The target is GTP cyclohydrolase 1, from Bacteria candidate phyla.

Target sequence: MSESPGAIARLVGQLLKELGEDAFREGLERTPDRVEKALRYLTGGYRMEVADILNGALFVEEYDEMVVVKDIDVFSLCEHHLLPFFGKCHVAYMPRKKIVGLSKIPRLVEMYSRRLQVQERLTTQIATTLNEVLQPRGVAVVMEAVHLCMVMRGVEKQNSKAVTSAMLGAFRDRPETRAEFMELIKARGGLQI

Starting minibinder: DDPYLTKSERARAKLFWLQQAIAIAKALRDEGPSPEREEIYQQLQEMQRRHIEENPDVFPDEQ

A model of the two together, with the target as the first chain:
Amino acid sequence: MSESPGAIARLVGQLLKELGEDAFREGLERTPDRVEKALRYLTGGYRMEVADILNGALFVEEYDEMVVVKDIDVFSLCEHHLLPFFGKCHVAYMPRKKIVGLSKIPRLVEMYSRRLQVQERLTTQIATTLNEVLQPRGVAVVMEAVHLCMVMRGVEKQNSKAVTSAMLGAFRDRPETRAEFMELIKARGGLQI
Amino acid sequence: DDPYLTKSERARAKLFWLQQAIAIAKALRDEGPSPEREEIYQQLQEMQRRHIEENPDVFPDEQ
Repeated sequence: MSESPGAIARLVGQLLKELGEDAFREGLERTPDRVEKALRYLTGGYRMEVADILNGALFVEEYDEMVVVKDIDVFSLCEHHLLPFFGKCHVAYMPRKKIVGLSKIPRLVEMYSRRLQVQERLTTQIATTLNEVLQPRGVAVVMEAVHLCMVMRGVEKQNSKAVTSAMLGAFRDRPETRAEFMELIKARGGLQI
Repeated sequence: DDPYLTKSERARAKLFWLQQAIAIAKALRDEGPSPEREEIYQQLQEMQRRHIEENPDVFPDEQ
């Protein structure tokens, strides 16, 4: 273990002092612990393993239609400002020999999201991991997110969402496959969600 | 397994981040209302509601 429990809280206490505050006043008394726990949560993905998430949930099946898991919540920490970005992630793959339990795809997204991140890298990591593990005909990942650092600074007020994609295999090579995926993730009202 | 946080502490930490994002989104919506800012605010509130519903043992009074 490279860090001890409470180490971040001690650094936060020092930060408050450097900002000119009294870290012991009632309003700040619990702030160091609260901030440490918050940061440990959003960096918990560094301590997760792909094998632990996906292992035992892989199946050999003759399913050859597109699998889509859409509207996966994303909440991550932008490495540039240590401020959150959040939104939705849509993941699809075209099976070859293996499928994965559907509940595991959101967990994989969560693992990579709970790190210091750049949205482009987060999108790519999800796609490449699924491609490597499932060996599918293709993988598609689309992520749309709001970056609070951009909103707080007034950048792109009318277009506050950033959209990134990673298209591998059939989704990269076949426009009709890519178009089908894009149409499926735009659909609303089919499920009462 | 997380060496720093219990399951209950992870649930509360996630709620903390959602609450901070909601406060920012609400302030911005109230300052300059737009359909996009309203959507951002509602999306965050929905994330918070689902999180609370998924953790009734941690948030029993908020059901």

Every structure and binding effect here is a computed prediction, however plausible, and none is a measurement.

Problem. The starting binder is our first reference. Its A21 rests on target F75, L28 rests on target V151, and Q43 grazes target F86. Assume A21→Y, L28→I and Q43→E are introduced. Is binding predicted to drop?

Solution. Yes, sharply, and no reliable pose emerges. Tyrosine may be too large for the space beside target F75, though any of the swaps could be responsible.

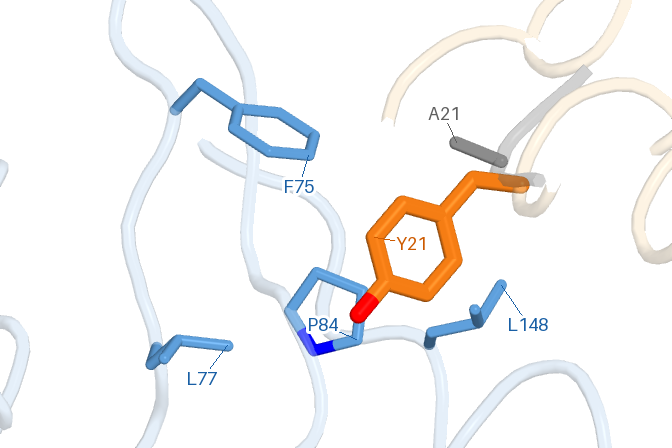
A21→Y near target F75, L77, P84 and L148, with the old side chain gray, the new one orange and target residues blue. Dashes in these pictures mark polar contacts in a single prediction; the text counts only contacts that most of the models share.

Problem. Binder E9 forms a salt bridge with target K37, A13 lies against target Y41, and L28 meets target V151. Would E9→A, A13→P and L28→I be expected to mature affinity?

Solution. No, predicted affinity erodes badly, and the binder cannot be placed with confidence. Alanine gives up the charge pairing, and proline may disrupt the first helix.

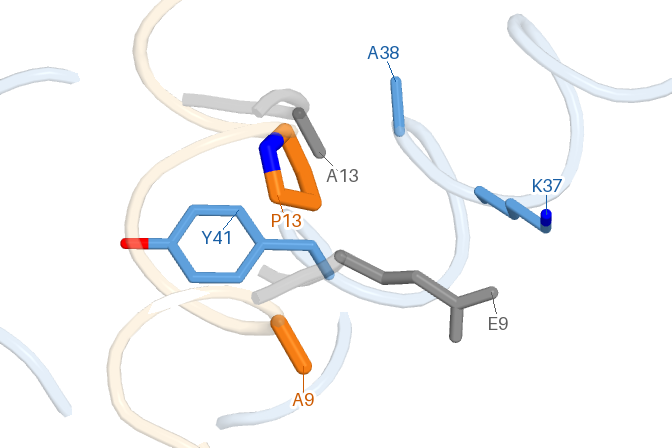
A13→P and E9→A beside target K37, A38 and Y41.

Problem. Binder S8 has no lasting contact, while A21 touches target F75. Would S8→E and A21→S be a step backward?

Solution. No, they are a predicted step forward, and this mutant becomes the reference. E8 stays clear of the target and S21 still meets target F75. Binder Q43 settles onto target F86, while I24 leaves target L148. These shifts do not clearly explain the gain.

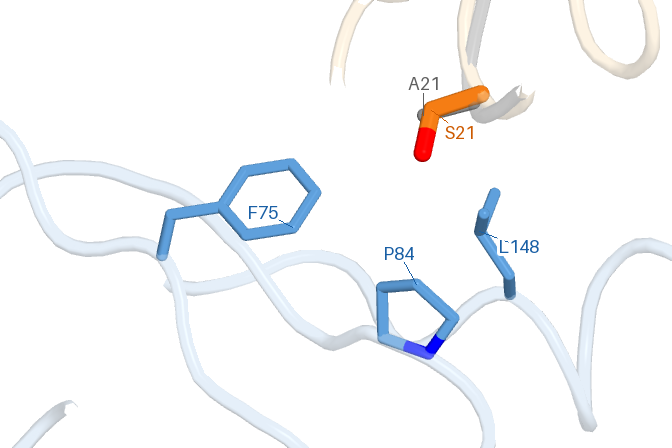
A21→S near target F75, P84 and L148.

Problem. Binder Y4 lies on target R40 and R47 and hydrogen-bonds to the backbone of target E3. Binder R37 brushes target E156, and R50 pairs with target D73, close to target K88. How would Y4→H, R37→K and R50→E affect the bound state?

Solution. It is predicted to be destabilised. H4 keeps only target R40, binder K37 makes no steady contact, and E50 puts a negative charge beside target D73. Trading attraction for repulsion probably adds to the cost of the smaller ring.

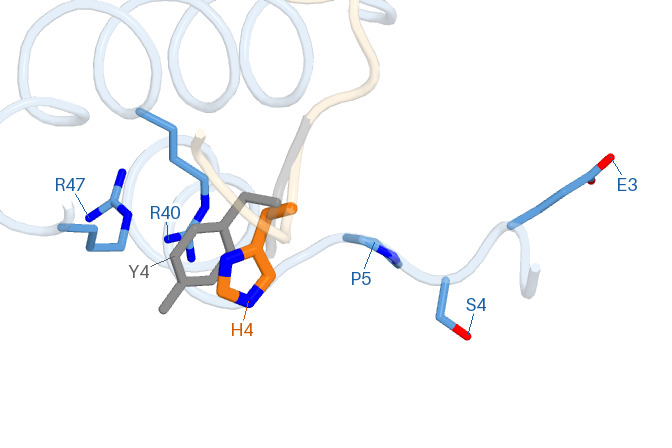
Y4→H among target E3, R40 and R47.

Problem. Binder D2 forms a salt bridge with target R47, A13 touches target Y41, and R50 pairs with target D73. Would D2→G, A13→P and R50→Y tighten or loosen the grip?

Solution. They are predicted to loosen it greatly, leaving no trustworthy pose. Proline again interrupts a helix, and the charged partners of target R47 and D73 are gone, so the blame cannot be divided.

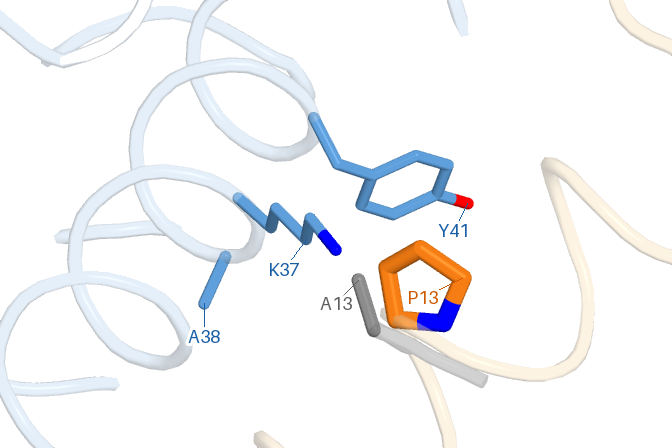
A13→P beside target K37, A38 and Y41.

Problem. Binder D2 and E9 pair with target R47 and K37, respectively. Would D2→S and E9→R hurt how the binder sticks?

Solution. Yes, they are predicted to hurt a great deal. S2 hardly reaches target R47, and R9 brings positive charge against target K37. Binder D1 picks up a salt bridge to target R114, apparently too little compensation. This basic patch seems to favor acidic partners.

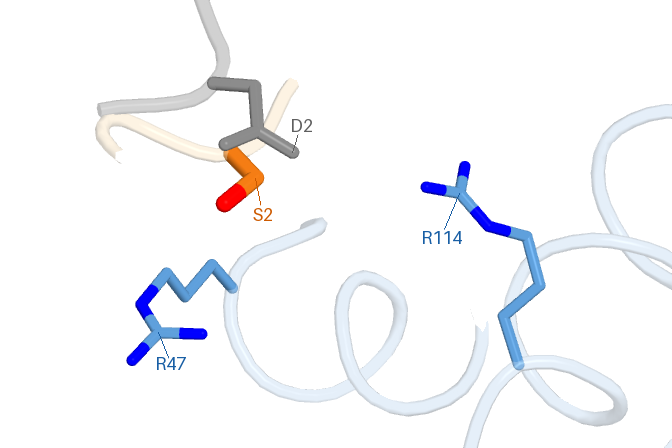
D2→S near target R47 and R114.

Problem. Besides those salt bridges from D2 and E9, the reference has I24 against target M152. Assume D2→T, E9→D and I24→D are introduced. Is binding predicted to drop?

Solution. Yes, steeply. D9 preserves the bridge to target K37, but T2 loses target R47, as does binder Y4. D24 still meets target M152, and placing a charge against that nonpolar side chain is probably costly.

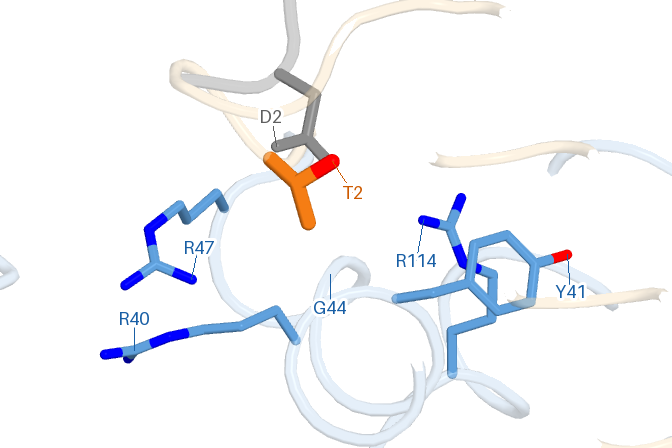
D2→T near target R40, R47 and R114.

Problem. Binder E9 pairs with target K37, and R10 leans on target Y41 near the positive target R114. Would E9→L and R10→V count as affinity-maturing swaps?

Solution. No, predicted affinity falls far, with no dependable pose. Any relief from repulsion may be outweighed by the missing salt bridge and by valine's poor fit to a helix.

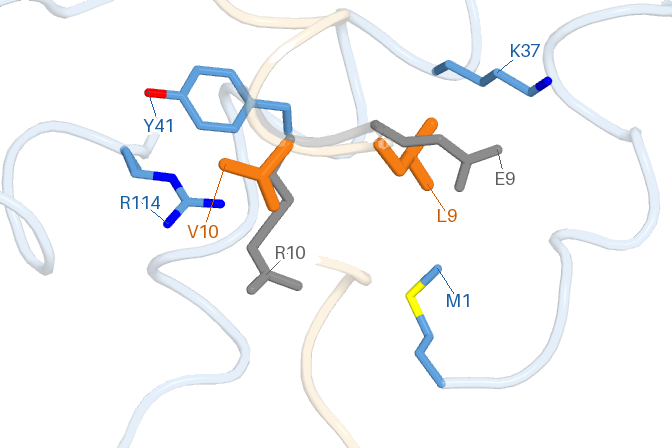
R10→V and E9→L near target K37, Y41 and R114.

Problem. Binder K14 lies on target Y41, G32 sits in a loop without steady contact, and Q43 touches target F86. Would K14→F, G32→N and Q43→L set the binder back?

Solution. No, the prediction improves, and this mutant is the new reference. F14 spans target Y41 and F75, L43 rests on target F86, and N32 stays out of contact. Binder M47 shifts from target F75 to G87. Nonpolar side chains plausibly suit these aromatic surfaces better than lysine and glutamine.

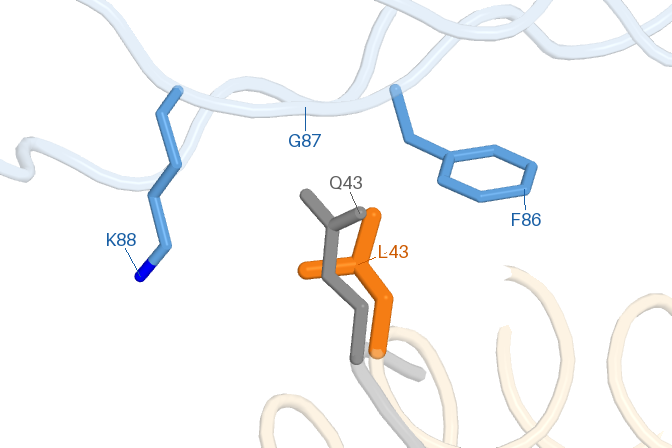
Q43→L beside target F86, G87 and K88.

Problem. Binder F14 now touches target Y41 and F75, and L43 touches target F86. What do F14→H and L43→Q do to the bound state?

Solution. They destabilise the modelled complex. H14 and Q43 keep the same partners, and binder M47 returns to target F75. The likely difference is greater polarity, which supports a preference for hydrophobic packing at one or both positions.

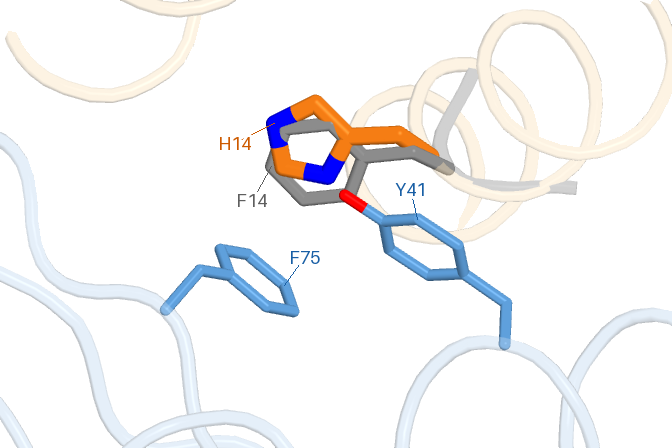
F14→H beside target Y41 and F75.

Problem. Binder D2 pairs with target R47, and F16 touches target A38. Binder W17 hydrogen-bonds to the backbone of that alanine and nestles among target A38, L42, F75, L77 and P84. Would D2→N, F16→L and W17→F tighten or loosen the grip?

Solution. The predicted grip is much looser. N2 offers hydrogen bonds to target R40 and R47 in place of the salt bridge, and L16 moves to target R34. F17 keeps the pocket contacts without the hydrogen bond. Losing D2's charge recurs among poor mutants and is a reasonable suspect, though never isolated.

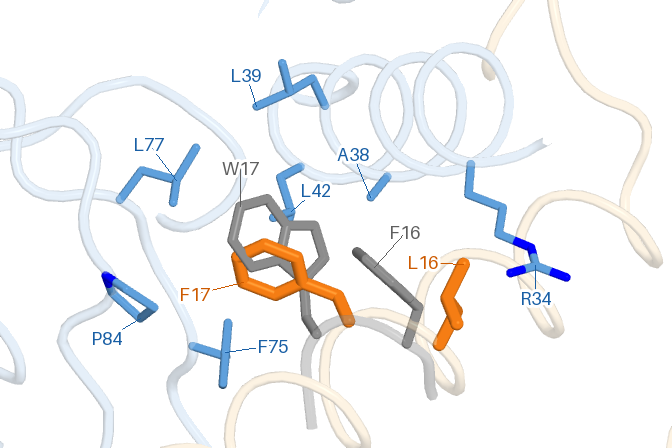
W17→F and F16→L near target R34, A38, L42, F75, L77 and P84.

Problem. Binder D2 pairs with target R47, E36 hydrogen-bonds to target S160, and L44 sits on target F86. Would D2→N, E36→D and L44→H harm binding?

Solution. Yes, the predicted harm is severe, and the pose becomes uncertain. Beyond the lost charge at position 2, aspartate may be too short for target S160 and histidine too polar for target F86.

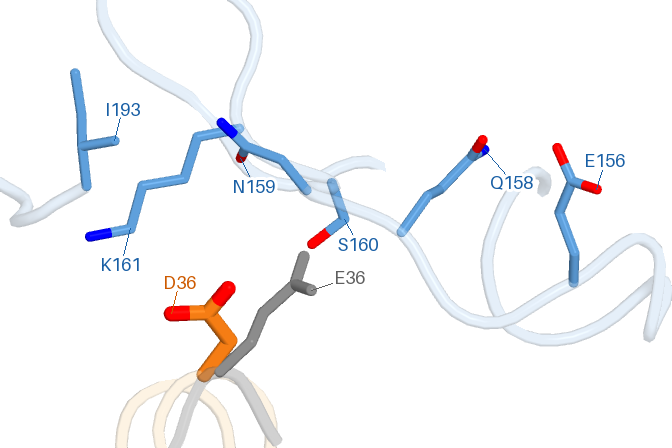
E36→D near target Q158, S160 and K161.

Problem. Binder R10 touches target Y41 near target R114, F16 meets target A38, and L18 meets target F75. Assume R10→A, F16→Y and L18→F are introduced. Is binding predicted to drop?

Solution. No, it is predicted to rise, making this mutant the reference. A10 keeps target Y41 without the like charge near R114. Y16 reaches target R34 as well as A38, and F18 sets a ring against target F75, which binder M47 also regains. Less repulsion and broader packing may both contribute.

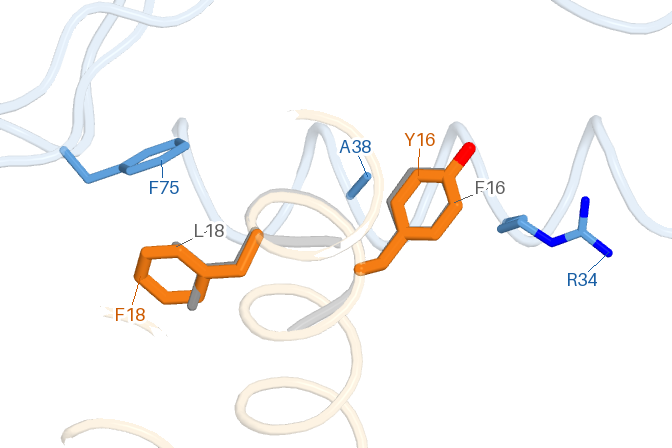
F16→Y and L18→F near target R34, A38 and F75.

Problem. Binder F14 spans target Y41 and F75, W17 fills the pocket by target A38, and L28 covers target V151 and M152. Would F14→Y, W17→M and L28→A mature affinity?

Solution. No, predicted affinity stays about flat, so the reference stands. Y14 keeps its partners, M17 loses the hydrogen bond along with target L77 and P84, and A28 only skims target V151. The contacts do not explain why these losses cost so little.

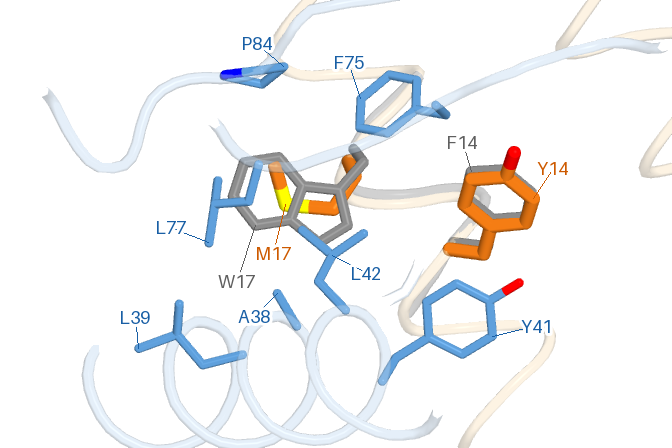
W17→M and F14→Y near target A38, Y41, L42, F75, L77 and P84.

Problem. Binder W17 occupies that same pocket, while E31 and E38 have no steady target contact. Would W17→M, E31→R and E38→R be a step backward?

Solution. Yes, predicted binding worsens. M17 again fills less of the pocket, and neither arginine engages the target. Since methionine was tolerated in the previous mutant, the charge reversals may matter, or Y14 and A28 may have masked its cost.

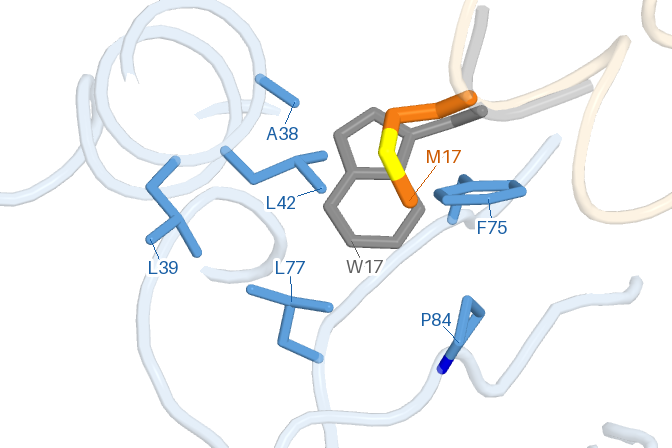
W17→M among target A38, L42, F75, L77 and P84.

Problem. Binder E9 pairs with target K37, F14 touches target Y41, and both F14 and F18 meet target F75. How would you characterise the impact of E9→L, F14→I and F18→L on the bound state?

Solution. The model finds it strongly destabilised, with no convincing placement. Leucine at 18 served in earlier references, so the lost salt bridge and the lost ring at 14 are likelier causes.

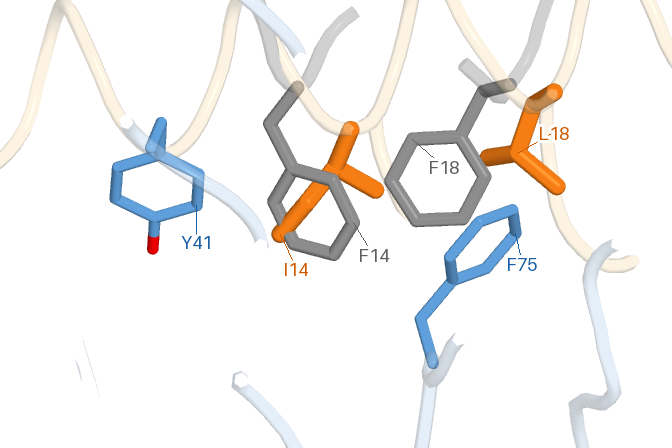
F14→I and F18→L beside target Y41 and F75.

Problem. Binder S21 lightly brushes target F75, P84 and L148, and L44 rests on target F86. Would S21→R and L44→F tighten or loosen the grip?

Solution. They are predicted to loosen it drastically, and no pose holds up. Arginine, like tyrosine earlier, probably overcrowds position 21, though the larger residue at 44 may also interfere.

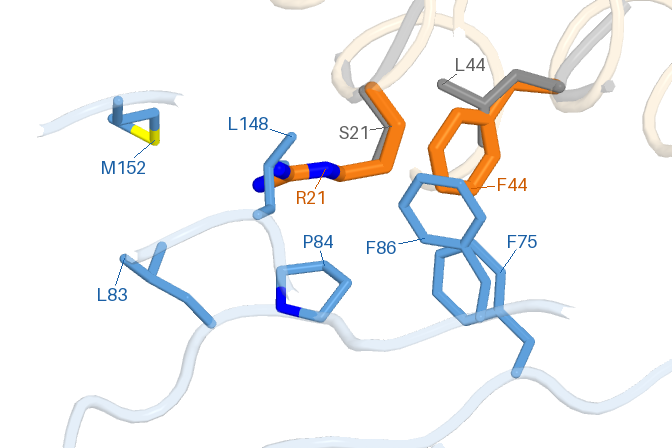
S21→R and L44→F, laid onto the reference pose, near target F75, P84, F86 and L148.

The best design is the last reference, carrying S8→E, R10→A, K14→F, F16→Y, L18→F, A21→S, G32→N and Q43→L. It has a confidently modelled interface and is predicted to bind far better than the start.

Final sequence: DDPYLTKEEAARAFLYWFQQSIAIAKALRDENPSPEREEIYQLLQEMQRRHIEENPDVFPDEQ

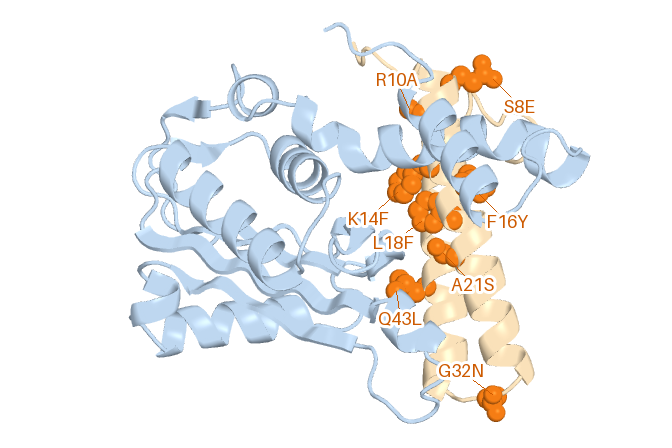
The final complex, with the target pale blue, the binder pale orange and side chains that differ from the start as orange spheres.

The predictions favor a hydrophobic, largely aromatic core. Binder F14, Y16, W17 and F18 cover target R34, A38, Y41, L42 and F75, although methionine can pass at 17 in one setting. Leucines at binder 43 and 44 suit target F86, and nonpolar I24 suits target M152. Binder positions 10 and 21 do well with small side chains.

Around that core, the predictions favor complementary charge: binder D2 for target R47, E9 for target K37, E39 for target K161 and R50 for target D73. Binder Y4 adds packing on target R40 and R47, and E36 hydrogen-bonds to target S160. They disfavor proline at binder 13, bulk at 21, polar residues against target F86, and removing the acids at 2 and 9. Because the swaps came in groups, each preference remains an inference.